Scientist: One target tyrosine stands out, touched by a methionine, an arginine and a phenylalanine of our 69-residue minibinder. It belongs to an HTH DNA binding domain-containing protein from Halobacteria.

The target, possibly one domain of that protein, is: MSVVGDFTVSAPTFGLAESLEAAPSLTVELDRLVAHSRKWIMPFLWVSGPESKFDQFDAAVASDPSVQRFDVTDRFPDSRLYKMTWNLEVARTVDTVLDHEGVILEATGQGEKWQLKVRFADRERLAEFHSHFRTNGDVVLEQLFSPTEPHGGAFNLTTKQRDALVAAYEGGYYEAPREATATELADDFGLSQQAFSERLHRGTSKLIENTLLTG

The starting binder is: SAKRMYAIYKEFLIKNMQAARAYVFNGVSKEQYKENLRRIFEEYSKLEPSLTAEKAGIVTYVVEILFLN

How do they meet?

Colleague: Binder helices 1 and 3 cover that tyrosine, Tyr169, nearby loops, and the target helix bearing Leu207, Ile208 and Leu212. Residues numbered above 100 are the target's. All structures and binding changes here are computed, not measured.

Scientist: Take leucine in place of Ile14, which touches Tyr174, with glycine in place of Leu66, which meets Leu157, Arg162 and Leu207. What happens?

Colleague: Predicted binding is greatly reduced, with no reliable placement of the binder. Glycine probably removes packing and loosens helix 3, but the two mutations cannot be judged separately.

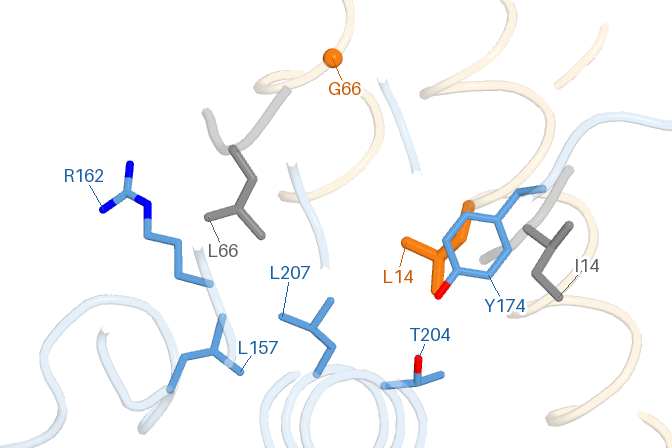
Leucine at 14 and glycine at 66 (orange, old side chains gray), overlaid on the earlier pose near target Leu157, Tyr174 and Leu207 (blue). Here and below, any dashes link polar atoms that lie close in one sampled model; the text counts only contacts that most of the models share.

Scientist: Arg21, in helix 1, hydrogen-bonds to Tyr169 and Glu170, touches Glu175 and forms a salt bridge with Glu179. What about threonine in its place?

Colleague: That comes out far behind in the prediction, and the pose is uncertain. A short, neutral side chain presumably cannot span that network.

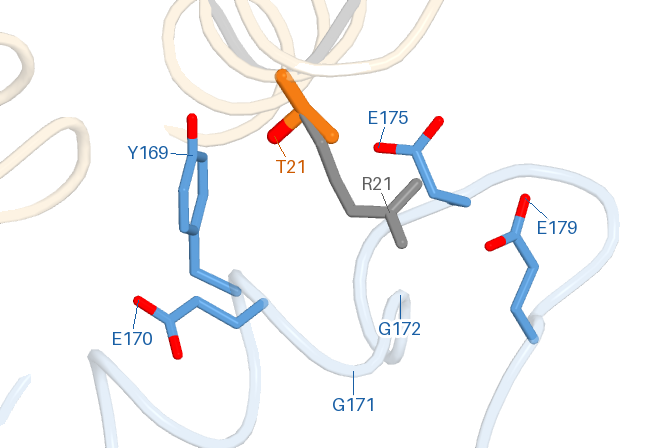
Threonine at 21, overlaid on the earlier pose near target Tyr169, Glu170 and Glu179.

Scientist: And tryptophan in place of Lys55, which rests against Leu212 from helix 3 and hydrogen-bonds to its backbone?

Colleague: It is predicted to diminish binding sharply. No dependable complex emerges, but the rigid ring may be unable to reproduce lysine's hydrogen bond.

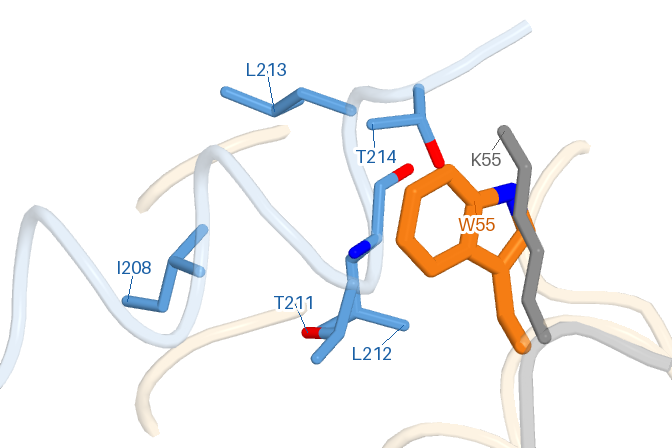
Tryptophan at 55, overlaid on the earlier pose near target Thr211 and Leu212.

Scientist: Further along helix 3, what about alanine in place of Val62, which contacts Phe155 and Thr211?

Colleague: Predicted binding is greatly improved, making this the best design so far. Ala62 keeps only the Phe155 contact, and the binder's Tyr61 now reaches that ring too. Alanine favors helices more than valine does, and its smaller size may let this one settle closer.

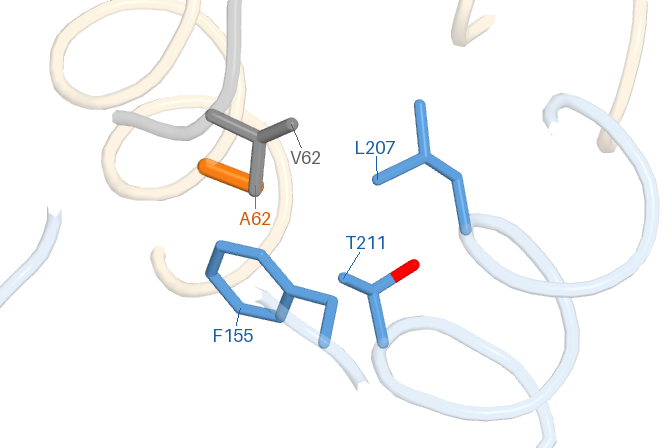
Alanine at 62, with target Phe155, Leu207 and Thr211.

Scientist: Keeping Ala62, take glutamate in place of Tyr9 and isoleucine in place of Ala20, both in helix 1. Tyr9 lies against Ile208, Leu212 and Leu213, while Ala20 grazes Tyr169.

Colleague: The pair falls far behind in the prediction, without a trustworthy pose. Putting a charge against three hydrophobic residues is the likely cost, though isoleucine could contribute.

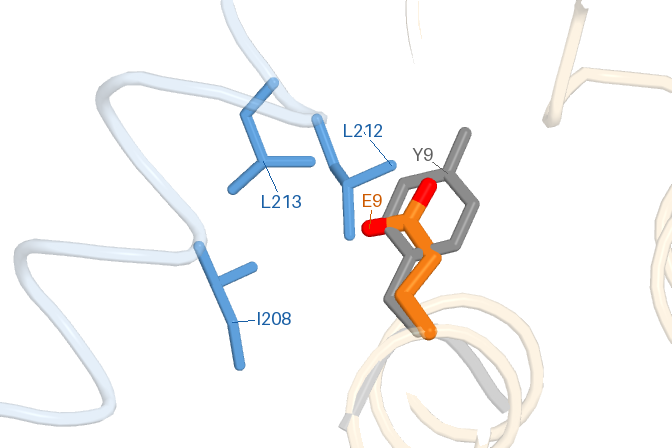
Glutamate at 9, overlaid on the earlier pose near target Ile208, Leu212 and Leu213.

Scientist: How about isoleucine in place of Lys55, the hydrogen-bond partner of Leu212?

Colleague: Predicted binding is much reduced, and the arrangement is unclear. Since tryptophan fares similarly, this spot seems to need a flexible polar donor more than hydrophobic bulk.

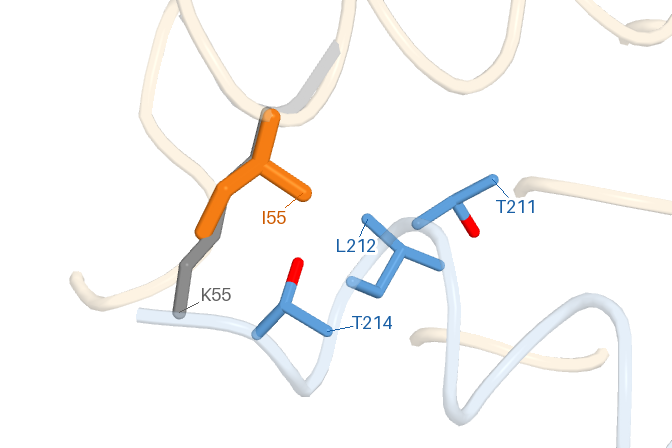
Isoleucine at 55, overlaid on the earlier pose near target Thr211, Leu212 and Thr214.

Scientist: Phe67, in helix 3, nestles against Leu165, Val166 and Tyr169. What does tyrosine do in its place?

Colleague: It is predicted to diminish binding greatly, leaving no credible pose. The only addition is a hydroxyl, which may be costly to bury in this largely nonpolar patch.

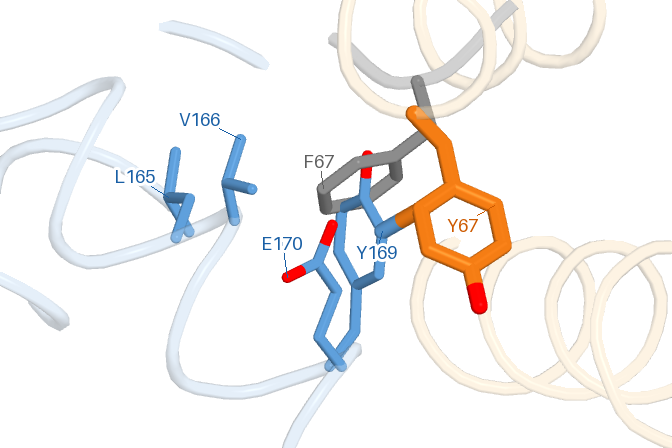
Tyrosine at 67, with target Leu165, Val166 and Tyr169.

Scientist: And glutamate in place of Arg21, the partner of Tyr169, Glu170 and Glu179?

Colleague: That variant comes out far behind in the prediction and cannot be placed reliably. The target's glutamates may repel it, but neutral threonine also does badly, so losing arginine's bonds is probably enough.

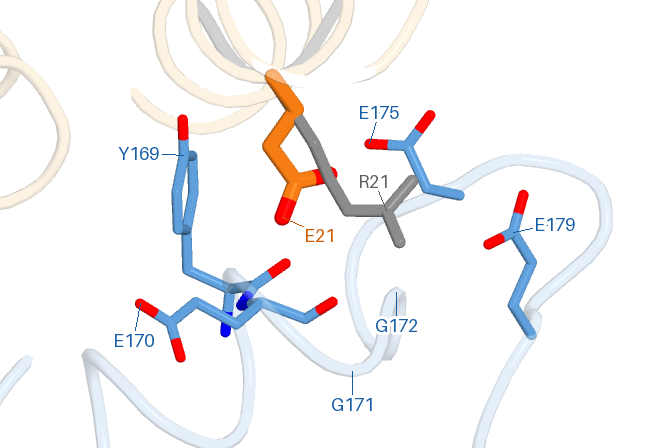
Glutamate at 21, overlaid on the earlier pose near target Glu170, Glu175 and Glu179.

Scientist: What about proline in place of Leu66, which now touches Phe155 as well as Leu157, Arg162 and Leu207?

Colleague: Predicted binding is sharply reduced, with the docking unresolved. Like glycine, proline gives up leucine's reach and tends to disrupt helices, and either could matter.

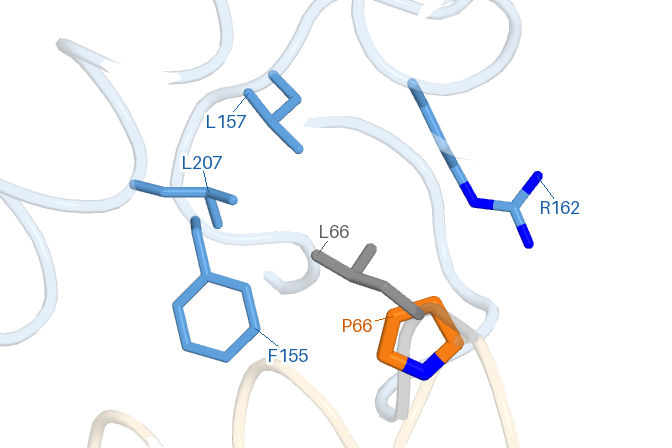
Proline at 66, overlaid on the earlier pose near target Phe155, Leu157, Arg162 and Leu207.

Scientist: Val24, in helix 1, only brushes Tyr169. Suppose lysine takes its place?

Colleague: That is predicted to boost binding, so Lys24 is carried forward. It forms a salt bridge with Glu170, the binder shifts, and its Met17 gains a backbone hydrogen bond to Tyr169. The positive charge likely suits this acidic edge.

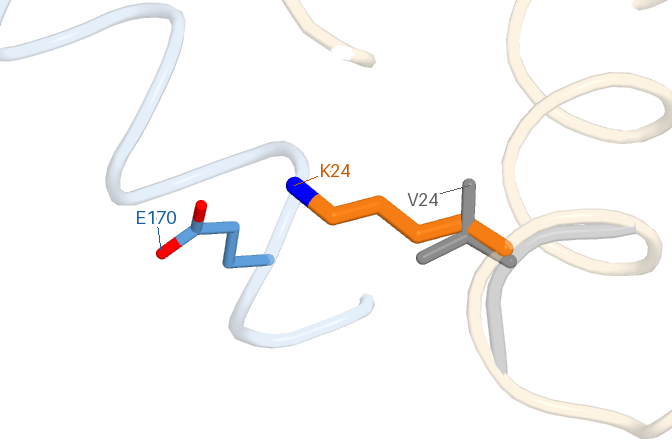
Lysine at 24 beside target Glu170, with the old binder overlaid on the new pose.

Scientist: What about aspartate in place of Leu51, a loop residue in faint contact with Leu212?

Colleague: Predicted binding is greatly reduced, and no pose is convincing. So light a contact does not explain that. Perhaps leucine supports the binder's own fold.

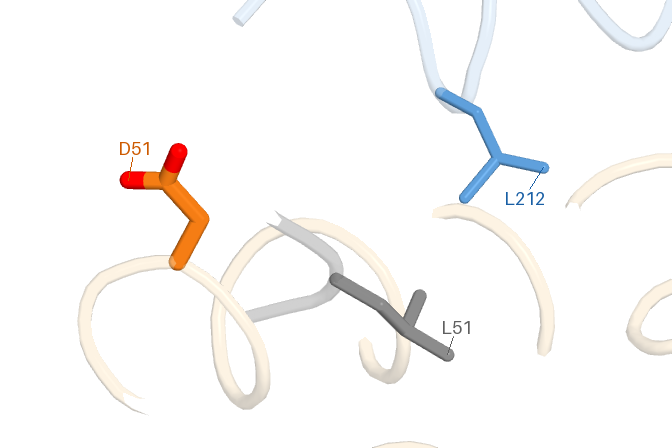
Aspartate at 51, overlaid on the earlier pose near target Leu212.

Scientist: Consider leucine in place of Lys34, in helix 2, with glutamate in place of Ile65, in helix 3. Neither original residue consistently touches the target.

Colleague: Together they come out behind in the prediction. Glu65 skims Phe155, and Met17 loses its hydrogen bond. A carboxylate beside that ring may be unfavorable, but neither mutation is tested alone.

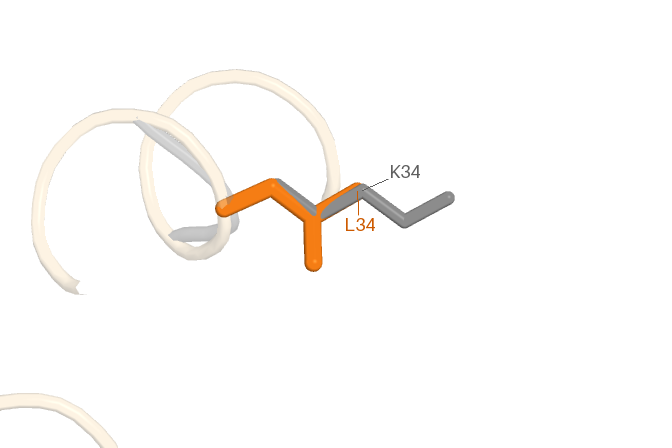
Leucine at 34, with the old binder overlaid on the new pose and no target residue nearby.

Scientist: In helix 3, what about glutamate in place of Ala53, which has no stable target contact, and asparagine in place of Ile58, which leans on Thr211?

Colleague: Predicted binding is improved, and both join the best design so far. The pose moves, and Asn58 still touches Thr211 while adding a hydrogen bond to its backbone. That bond is a plausible reason, though Glu53, still without a lasting contact, could help indirectly.

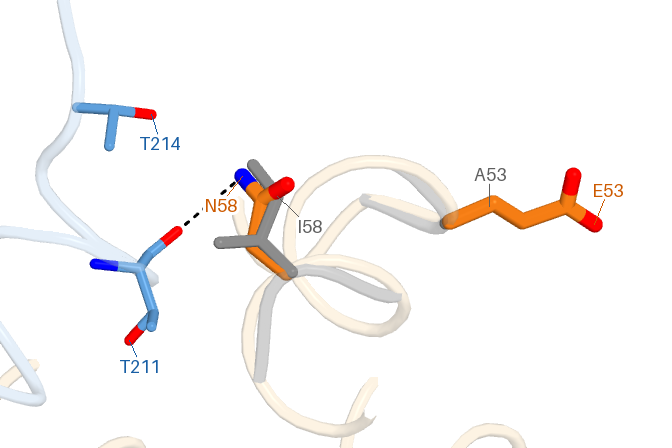
Glutamate at 53 and asparagine at 58, with target Thr211 and Thr214 and the old binder overlaid on the new pose.

Scientist: And lysine in place of Leu68, a loop residue that just reaches Tyr169?

Colleague: Predicted binding is essentially unchanged, so leucine stays. Lys68 makes no persistent contact, and Met17's hydrogen bond disappears, suggesting that bond counts for little.

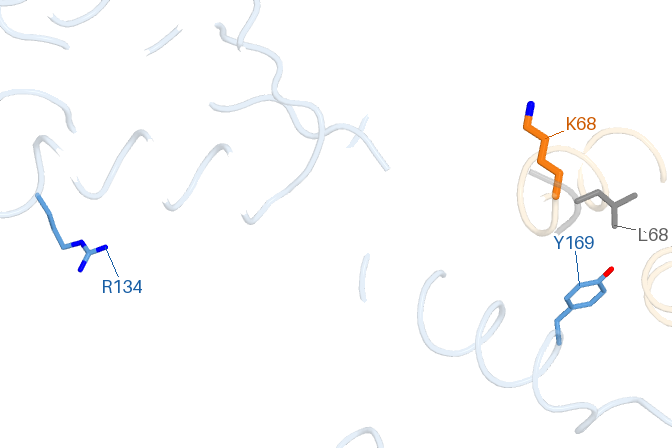
Lysine at 68, with target Arg134 and Tyr169.

Scientist: Val59 sits against Leu212 from helix 3. How does serine fare in its place?

Colleague: It is predicted to diminish binding. Serine still touches Leu212, but the hydrogen bonds from Met17 and Asn58 are lost. A small polar group probably covers leucine less well.

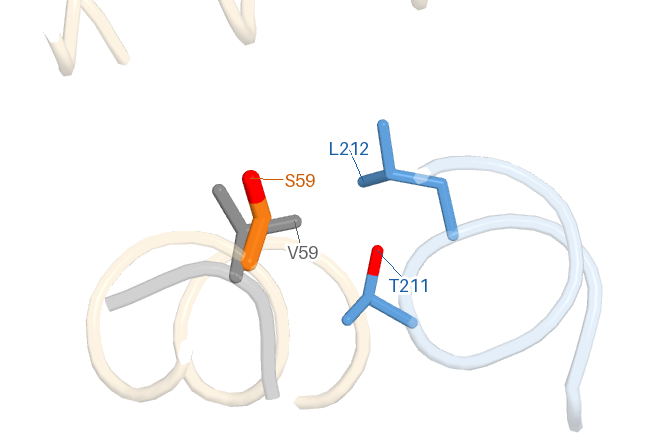
Serine at 59, with target Thr211 and Leu212.

Scientist: What of glutamine in place of Tyr61, which now contacts Leu126, Ala127 and Phe155 from that same helix?

Colleague: It comes out about level in the prediction, and tyrosine stays. The binder shifts and glutamine holds no regular contact, so the ring's packing appears dispensable.

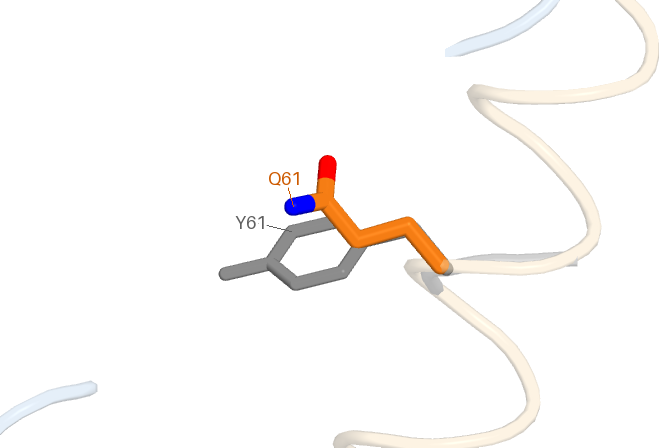
Glutamine at 61, with the old binder overlaid on the new pose and no target residue nearby.

Scientist: In helix 1, take proline in place of Tyr6 and tyrosine in place of Phe12. Tyr6 hydrogen-bonds to Ser205 and touches Ile208 and Leu213, while Phe12 meets Leu212.

Colleague: Predicted binding is reduced. Tyr12 retains the Leu212 contact, but Pro6 merely grazes Leu213. The binder's Lys3 picks up Leu213 and Met5 picks up Ile208, which Lys10 releases. Losing Tyr6's interactions seems the likelier cause, though the pairing leaves that open.

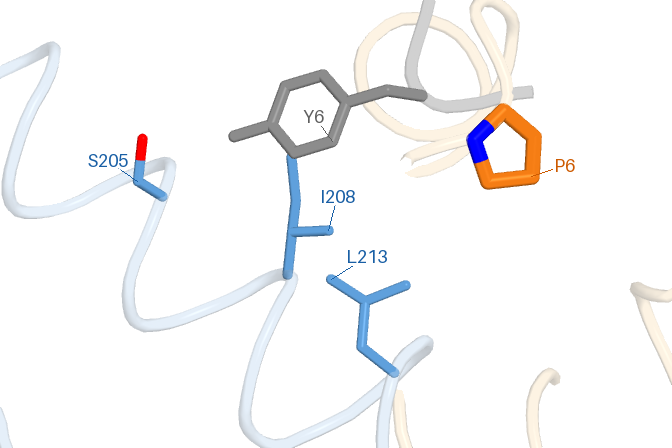
Proline at 6, with target Ser205, Ile208 and Leu213.

Scientist: Which design leads overall?

Colleague: The one carrying Lys24, Glu53, Asn58 and Ala62. It comes out far ahead of the start in the prediction, with a confidently modelled interface.

Its sequence is: SAKRMYAIYKEFLIKNMQAARAYKFNGVSKEQYKENLRRIFEEYSKLEPSLTEEKAGNVTYAVEILFLN

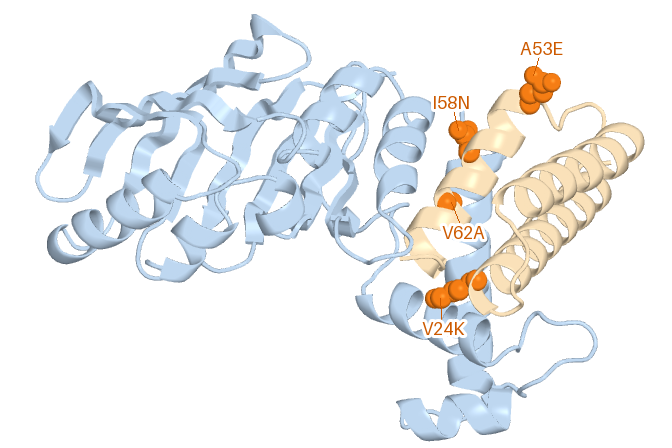
The whole final complex, target pale blue and binder pale orange, with side chains that differ from the start as orange spheres.

Scientist: So what does this target want from a binder?

Colleague: The predictions favor hydrophobic packing bordered by polar bonds. That means Phe67 against Leu165, Val166 and Tyr169, Leu66 against Leu157 and Leu207, Val59 against Leu212, and probably Tyr6 and Tyr9 over Ile208. Position 62 does better with a small side chain. Long, positive Arg21 and Lys24 suit the glutamates around Tyr169, while Lys55 and probably Asn58 supply useful hydrogen bonds to the backbone of Leu212 and Thr211.

The predictions disfavor polar groups on the hydrophobic patches, even one added hydroxyl at 67, along with helix breakers at 66, bulky hydrophobic residues at 55, aspartate at 51, and giving up the arginine at 21.